Designing a helical minibinder against an Acidithiobacillus DNA topoisomerase

A phenylalanine on a loop is the landmark of this site on a DNA topoisomerase from Acidithiobacillus. Beside its ring runs a helical surface of alanines and larger nonpolar residues, bordered by arginines and glutamates.

The target, possibly one domain of the enzyme, has the sequence: MGNLLIVESPKKASHIRHMLGDGWNVKATLGHIRDLPLTGEAAYIRPPDFAMRYEILDTKHKDIVSGLRAAASSADTVFIATDPDREGEGIAWHVCQVLKIKPGEAKRVSYQEVTESAIRKALAKPRPVNMRLVAAQEARRALDRMVGWEVSPILSRAIGAKASAGRVQSPALRLIVERERAIKSFK

The starting binder, 67 residues long, is: QIKEKIEEFIDEFWDRTDEEIEERLDYGPEKDNPKKGLIYVLEILYIFLRELKKFLEEVKKESKKNQ

Here is the predicted structure of the unmutated complex.
Amino acid sequence: MGNLLIVESPKKASHIRHMLGDGWNVKATLGHIRDLPLTGEAAYIRPPDFAMRYEILDTKHKDIVSGLRAAASSADTVFIATDPDREGEGIAWHVCQVLKIKPGEAKRVSYQEVTESAIRKALAKPRPVNMRLVAAQEARRALDRMVGWEVSPILSRAIGAKASAGRVQSPALRLIVERERAIKSFK
Amino acid sequence: QIKEKIEEFIDEFWDRTDEEIEERLDYGPEKDNPKKGLIYVLEILYIFLRELKKFLEEVKKESKKNQ
């Protein structure tokens, strides 16, 4: 049995596995393992619940998730060491979801450098998944999706075709910022 | 032109969105419940998106009218 460490990339996994040696199984997620659907009714995020229905990205990630499940079932302890930022916390949460680990009981670890000393220090001080960071990542993802589906078609028609979806969204975003600041100033 | 102003605003907004979202999650009325905090933030963002849609429809009408 032993320890499972989950990281974002195969290159990091190989390097860290070599460092930690016996007793460690190191697996990679290959970035995000789940995302919102691109098409269909589930692609839209709407009031009142703003439901965000994640799916495993593709066949490759289904195989990766299957491998993570097998490794986790064989492990005594599972650590999650995705990058120490908002996106990495989001990935850590998705890992918890597919492995059925409660985020409050997860062993989340972070390190600034990929050295044996730094990694072993981080492994000695695990923390739960930071659910506020996860919520922030989800809000950003939902905003990208809502702007892309709700605004971009109208914007393209209003200013003449050829606007790229992501970059065409500035008027929406500026108005959002200006309105939000007005709301904040009333507190 | 309009396109250039739009692109300028996109860059500014995305640079600042993370801080604005996190502030509302940390200091908003649902700071102790991240799931409810997410819904609160999305309600605010949805209001702004709705106002933007109205603005863009007005811009579309003015553009069509000037043709």
């Amino acid at each position: 049995m032993g320890n499972l460490l989950i990281v974002e990339s195969p290159k990091k996994a190989s390097h860290i596995r070599h460092m930690l040696g016996d007793g460690w199984n190191v697996k990679a997620t290959l970035g995000h393992i789940r995302d919102l659907p691109l098409t269909g009714e589930a692609a839209y995020i709407r009031p009142p619940d703003f439901a965000m229905r994640y799916e495993i990205l593709d066949t490759k990630h289904k195989d990766i998730v299957s491998g993570l499940r097998a490794a986790a079932s064989s492990a005594d302890t599972v650590f999650i060491a995705t990058d120490p930022d908002r996106e990495g916390e989001g990935i850590a949460w998705h890992v918890c979801q597919v492995l059925k680990i409660k985020p409050g009981e997860a062993k989340r670890v972070s390190y600034q450098e990929v050295t044996e000393s730094a990694i072993r220090k981080a492994l000695a001080k695990p923390r739960p998944v930071n659910m506020r960071l996860v919520a922030a990542q989800e809000a950003r993802r939902a905003l990208d999706r809502m702007v892309g589906w709700e605004v971009s078609p109208i914007l393209s028609r209003a200013i003449g075709a050829k606007a790229s979806a992501g970059r065409v969204q500035s008027p929406a975003l500026r108005l959002i910022v200006e309105r939000e600041r007005a709301i904040k100033s009333f507190k | 032109q309009i396109k250039e102003k739009i692109e300028e605003f996109i860059d500014e907004f995305w640079d600042r969105t993370d801080e604005e979202i996190e502030e509302r999650l940390d200091y908003g009325p649902e700071k102790d419940n991240p799931k409810k905090g997410l819904i609160y933030v999305l309600e605010i963002l949805y209001i702004f998106l709705r106002e933007l849609k109205k603005f863009l429809e007005e811009v579309k009408k003015e553009s069509k009218k000037n043709q």

The binder presents two helices. The first lies against target A135, A136, A139 and L143, among others. The second runs from target M131, past that phenylalanine, F50, to I154 and A158. All structures and binding changes here come from computer evaluation of predicted interfaces, and none is measured. Mutated positions always belong to the binder, and each step is built on, and compared with, the best design so far.

Step 1. Were the binder to take on I to Y at position 44, the predicted result would be about the same binding. Neither side chain keeps a steady contact with the target from this spot on the second helix, so the added ring seems to have little to do. The pose shifts and binder L52 loses target L175, at no evident cost. The starting design stays.

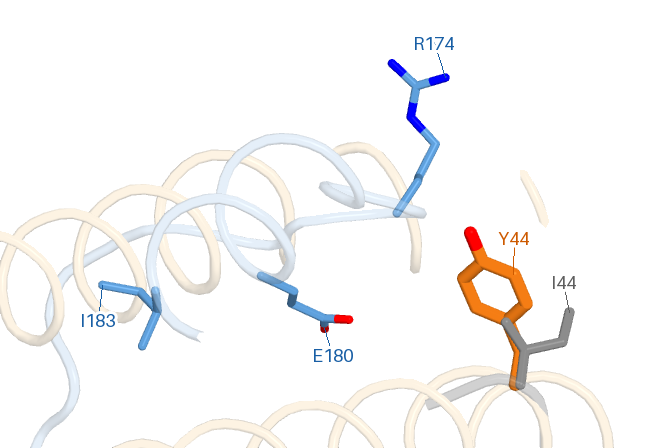
I to Y at position 44, with the old side chain in gray, the new one in orange, and target R174, E180 and I183 in blue. Only one of the repeated predictions is pictured each time, with dashes for its possible hydrogen bonds; the text follows the consensus of the predictions, so the two can differ.

Step 2. With I to Q at position 47, the modelled grip on the target neither tightens nor loosens appreciably. This second-helix position also lacks a lasting partner before and after, which probably explains why a polar amide can replace a hydrocarbon. Binder L52 again leaves target L175, and the mutation is not kept.

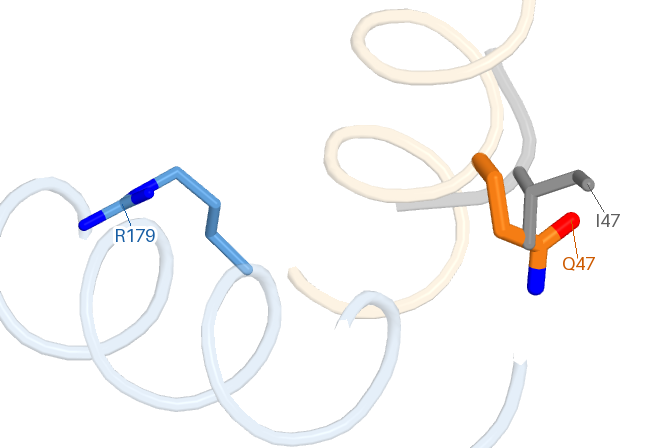
I to Q at position 47, shown with target R179.

Step 3. The predicted interaction suffers with L to K at position 25. The leucine, on the first helix, rests against target A135 and A136, whereas the lysine finds no stable contact and the binder adopts a different pose. Two alanine methyl groups suit a nonpolar neighbor and offer nothing to a charge, a likely reason for the loss. Leucine stays.

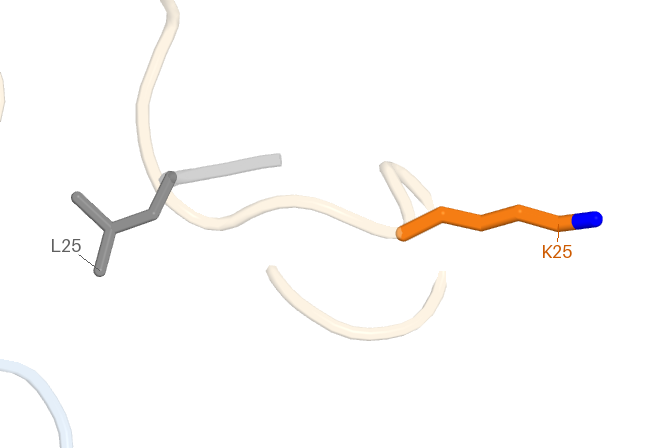
L to K at position 25, with the old binder laid onto the new pose and no target residue near enough to draw.

Step 4. Against the best design so far, I to F at position 39 is predicted to make a better binder. The isoleucine, on the second helix, only grazes target P48, D49 and F50, while the phenylalanine settles against D49 and F50. The larger ring plausibly spans a gap and gives the target's aromatic side chain a matching partner. As the pose shifts, binder I10, F13 and L38 gain target L155, V147 and A135, respectively. Binder D18 loses its salt bridge to target R86, and binder L42 and L52 lose target A142 and L175. F39 is carried forward.

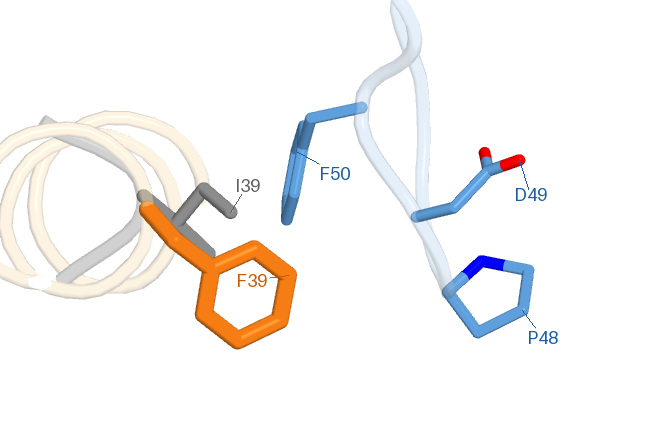
I to F at position 39 beside target P48, D49 and F50, with the old binder laid onto the new pose.

Step 5. L to K at position 49: computed binding deteriorates sharply. From the middle of the second helix, the leucine touches target M146, V147, E150 and V151. The lysine keeps only E150, forming a salt bridge in a different pose. An ion pair apparently cannot repay the loss of a well-fitted hydrophobic side chain, and the mutation is dropped.

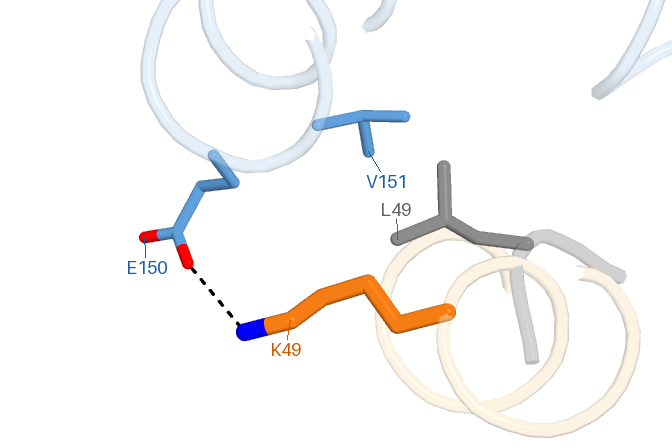
L to K at position 49 beside target E150 and V151, with the old binder laid onto the new pose.

Step 6. Were the binder to take on F to A at position 13, E to D at position 22, L to I at position 38 and L to R at position 56, a large loss of binding would be expected. Beforehand, binder F13 covers target L143 and V147, E22 pairs with target R86, L38 meets target A135, E138 and A139, and L56 meets target L155. The variant cannot be placed reliably. Removing a ring and putting a charge beside a leucine are both plausible causes, but they cannot be separated. None of the four is kept.

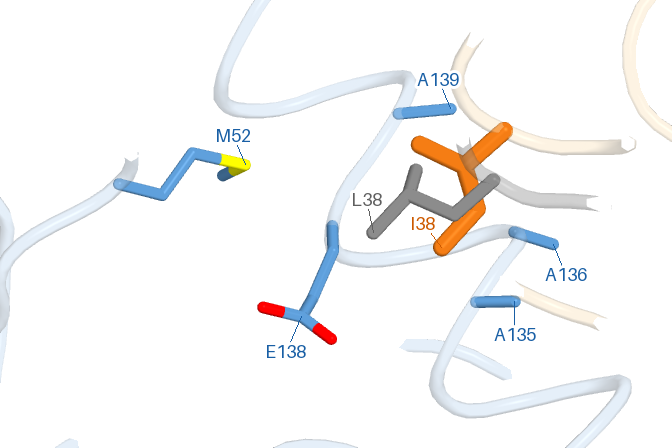
L to I at position 38 near target A135, E138 and A139, with the variant laid onto the earlier pose.

Step 7. With I in place of P at position 34, the modelled grip loosens greatly. The proline, early in the second helix, sits against target M131 and R132, and with isoleucine no trustworthy pose emerges. Isoleucine branches close to the backbone and may fit this corner poorly, though there are no new contacts to confirm that. Proline stays.

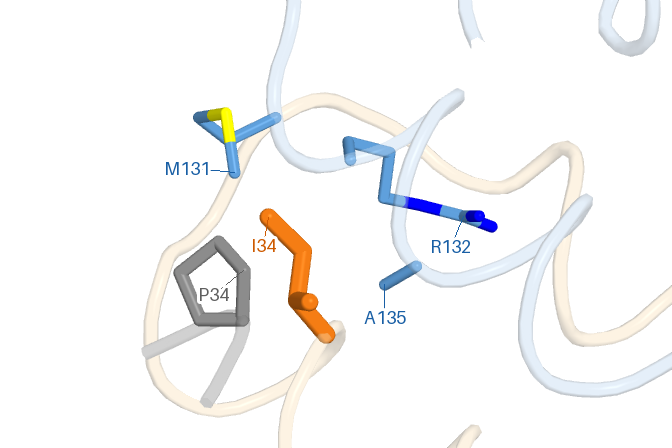
P to I at position 34, shown with target M131, R132 and A135.

Step 8. With D to N at position 11, P to I at position 34, K to I at position 53 and E to R at position 57, the predicted interaction suffers badly. Binder D11 has no regular partner, but K53 forms a salt bridge with target E150, and E57 with target R157. The mutations remove one of those charges and reverse the other, and the pose becomes uncertain. Since I34 is damaging by itself, this step cannot tell us what the bridges are worth. The set is discarded.

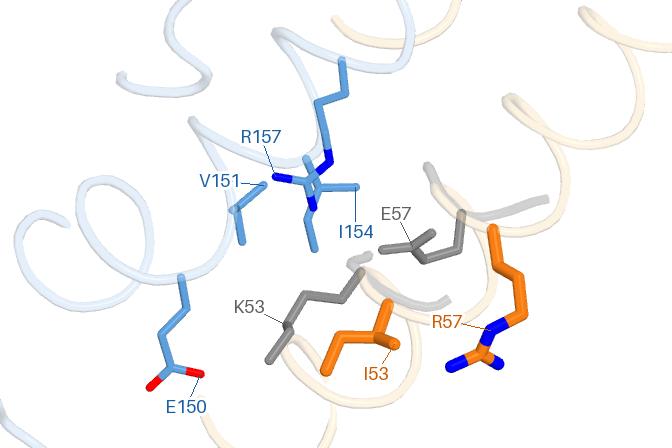
K to I at position 53 and E to R at position 57 near target E150, V151, I154 and R157, with the variant laid onto the earlier pose.

Step 9. Against the best design so far, D to V at position 26 is predicted to make a much poorer binder. The aspartate, late in the first helix, only brushes target R132, while the valine lies against R132 and L133. The pose shifts, restoring the bridge from binder D18 to target R86 and bringing binder K31 against target R132. However, binder I10 loses target L155, and F13 loses target L143 and V147. The local gain seems to cost more valuable packing elsewhere on the helix, so aspartate stays.

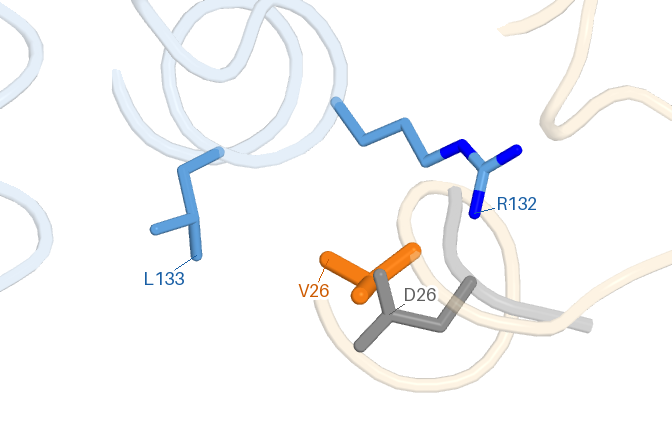
D to V at position 26 beside target R132 and L133, with the old binder laid onto the new pose.

Step 10. E to Q at position 7, E to H at position 22, P to I at position 34 and Y to N at position 46: computed binding deteriorates steeply. Binder E7 hardly reaches target S170, but E22 pairs with target R86, and Y46 lies against target P47, F50, M146 and E150, hydrogen bonding to the last. Asparagine is probably too small for that job. Yet the variant has no dependable pose and again contains I34, which could account for the result alone. Nothing is carried forward.

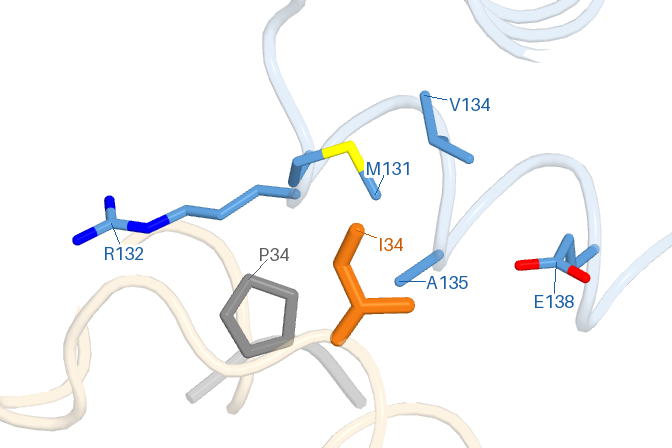
P to I at position 34 near target M131, R132, A135 and E138, with the variant laid onto the earlier pose.

Step 11. Were the binder to take on F to E at position 39, L to V at position 42, L to I at position 56 and K to V at position 60, the predicted result would be a loss of binding. Binder E39 merely skims target D49 and F50, bringing an acid near an acid. V42 adds target A142, I56 adds target I154, and V60 keeps target A158 without the like charge beside R157. In the shifted pose, binder Y46 loses target E150 and F13 loses target V147. Given step 4, the missing ring is a reasonable suspect, though it is not isolated here. The set is dropped.

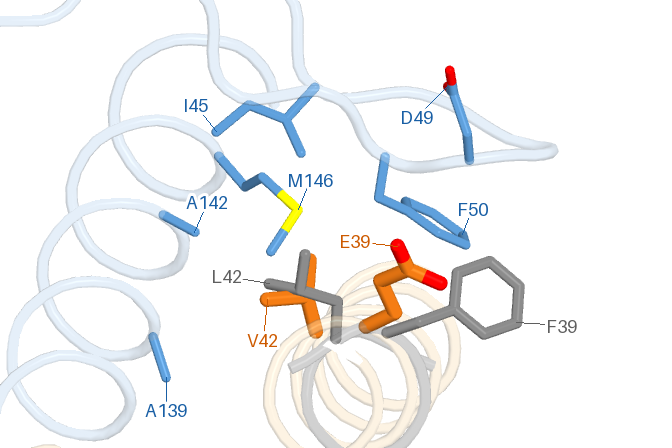
L to V at position 42 and F to E at position 39 near target D49, F50 and A142, with the old binder laid onto the new pose.

Step 12. With D to E at position 11, D to M at position 15, K to N at position 53 and V to A at position 59, the modelled grip loosens severely. Binder D11 and V59 have no consistent contacts, whereas D15 pairs with target R167, and K53 pairs with target E150 while lying along V151 and I154. Losing those two charges is the likeliest explanation, but the variant yields no reliable pose to check it against. None is retained.

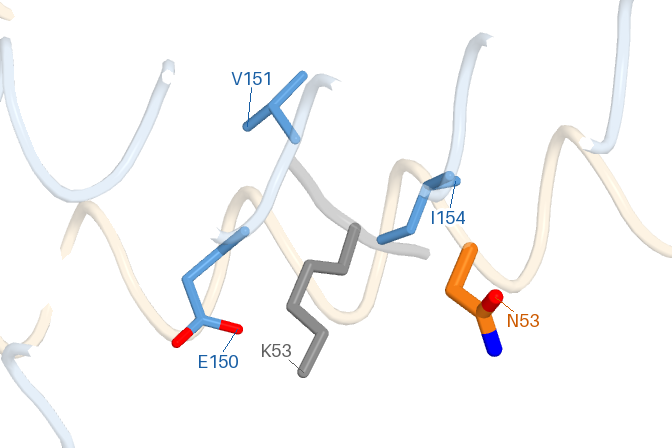
K to N at position 53, shown with target E150, V151 and I154.

Step 13. With E to W at position 43, the predicted interaction suffers. The glutamate, on the second helix, touches target F50, and the tryptophan reaches P47 as well. The pose shifts, and although binder D18 regains target R86, F13 loses target V147 and Y46 loses its hydrogen bond and packing with target E150. The bulky indole may nudge the binder off better contacts, so it is not kept.

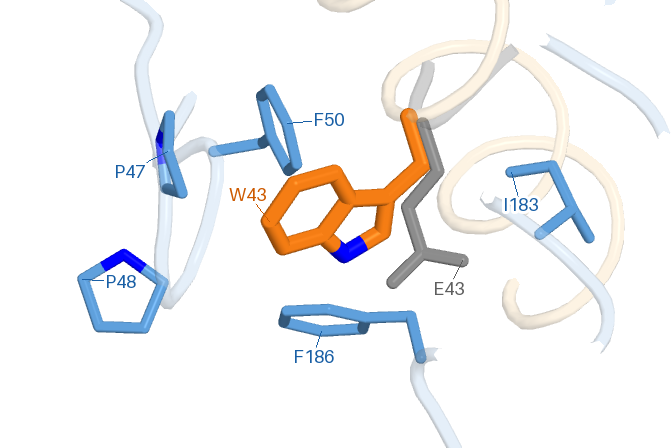
E to W at position 43 near target P47, P48 and F50, with the old binder laid onto the new pose.

Step 14. Against the best design so far, K to Q at position 31 is predicted to make a far poorer binder. The lysine, in the loop between the helices, has a backbone hydrogen bond with target R132, which the glutamine scarcely touches. The pose shifts and binder Y46 again parts from target E150. These modest changes do not fully explain so large a drop. Lysine stays.

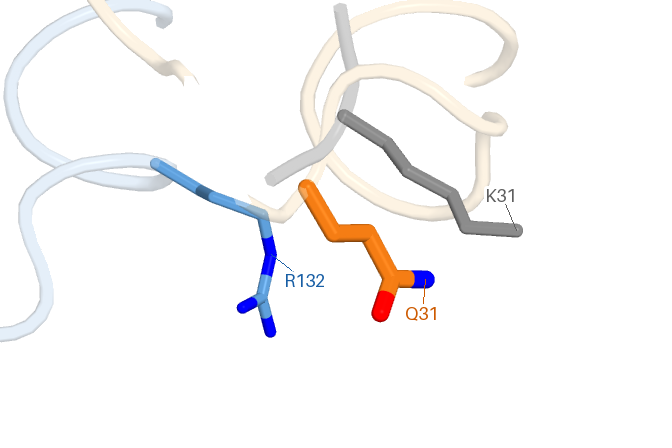
K to Q at position 31 beside target R132, with the old binder laid onto the new pose.

Step 15. D to S at position 15, F to K at position 39, L to F at position 42 and L to Q at position 56: computed binding deteriorates heavily. The set removes the charge facing target R167, alters two side chains that rest on target F50, and puts an amide where leucine meets target L155. Any of these could hurt, and without a credible pose the blame cannot be divided. All are discarded.

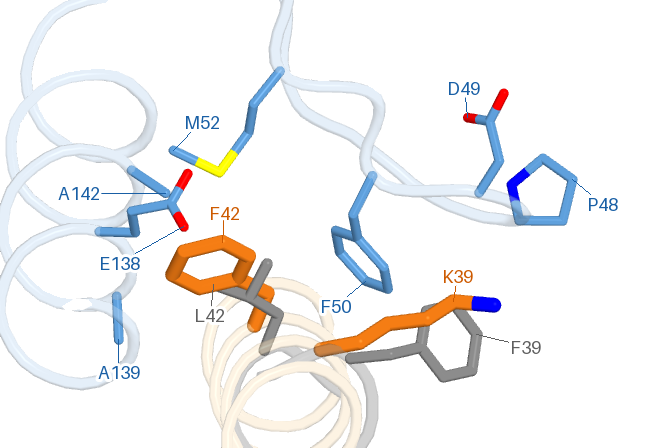
L to F at position 42 and F to K at position 39 near target D49, F50 and A142, with the variant laid onto the earlier pose.

Step 16. Were the binder to take on I to V at position 10, P to Y at position 34, E to Q at position 43 and K to I at position 60, the predicted result would be an improvement in binding. Binder V10 gives up target L155 and A165, and Q43 keeps target F50. Y34 retains target M131, trades R132 for A135 and E138, and hydrogen bonds to E138. I60 lies on target I154 and A158, removing a positive charge near R157. In the shifted pose, target R132 exchanges binder K31 and D32 for E22 and L25. The tyrosine's reach and the relief of repulsion may both help, but neither is tested alone. All four mutations are kept.

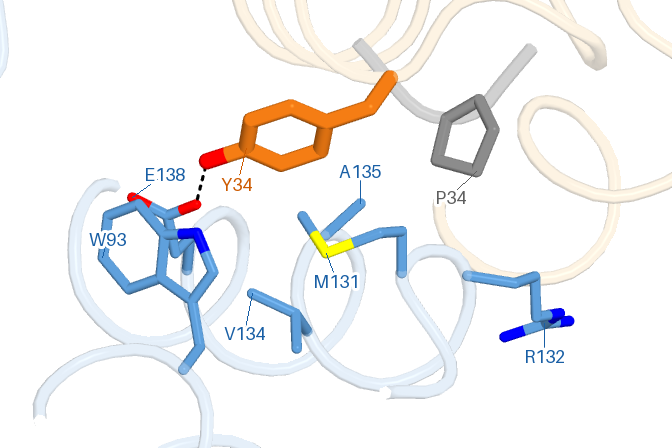
P to Y at position 34, shown with target M131, R132, A135 and E138.

The best design overall combines the mutations of steps 4 and 16, and it is predicted to bind far better than the start, with a confidently modelled interface. Its sequence is: QIKEKIEEFVDEFWDRTDEEIEERLDYGPEKDNYKKGLFYVLQILYIFLRELKKFLEEVIKESKKNQ

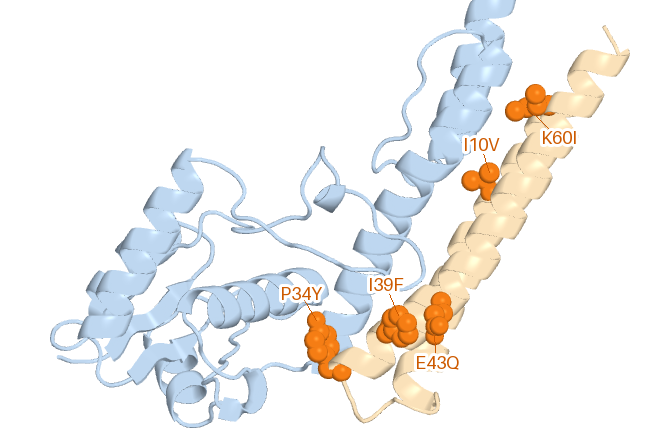
The whole final complex, with the target in pale blue, the binder in pale orange, and side chains that differ from the start as orange spheres.

For this target, the predictions favor nonpolar coverage of the helical surface: binder F13 and W14 over target L143 and V147, I21 and L25 over the target's alanines, and L49 over target M146 and V147. Around target F50 they favor an aromatic ring at binder position 39, the one improvement traced to a single mutation, alongside L42 and Y46. Binder Y34 and a nonpolar I60 appear to suit the ends of the second helix, though they are supported only as part of a group. At the edges, the favored design matches charges, setting binder D18, E22, D26 and E57 against target arginines and K53 against target E150.

The predictions disfavor lysine at binder positions 25 and 49, valine at 26, glutamine at 31, isoleucine at 34 and tryptophan at 43, and they show no gain from the mutations tried at 44 and 47. They also suggest judging a new contact by its effect on the whole interface, because a side chain that touches more of the target can still dislodge useful packing elsewhere.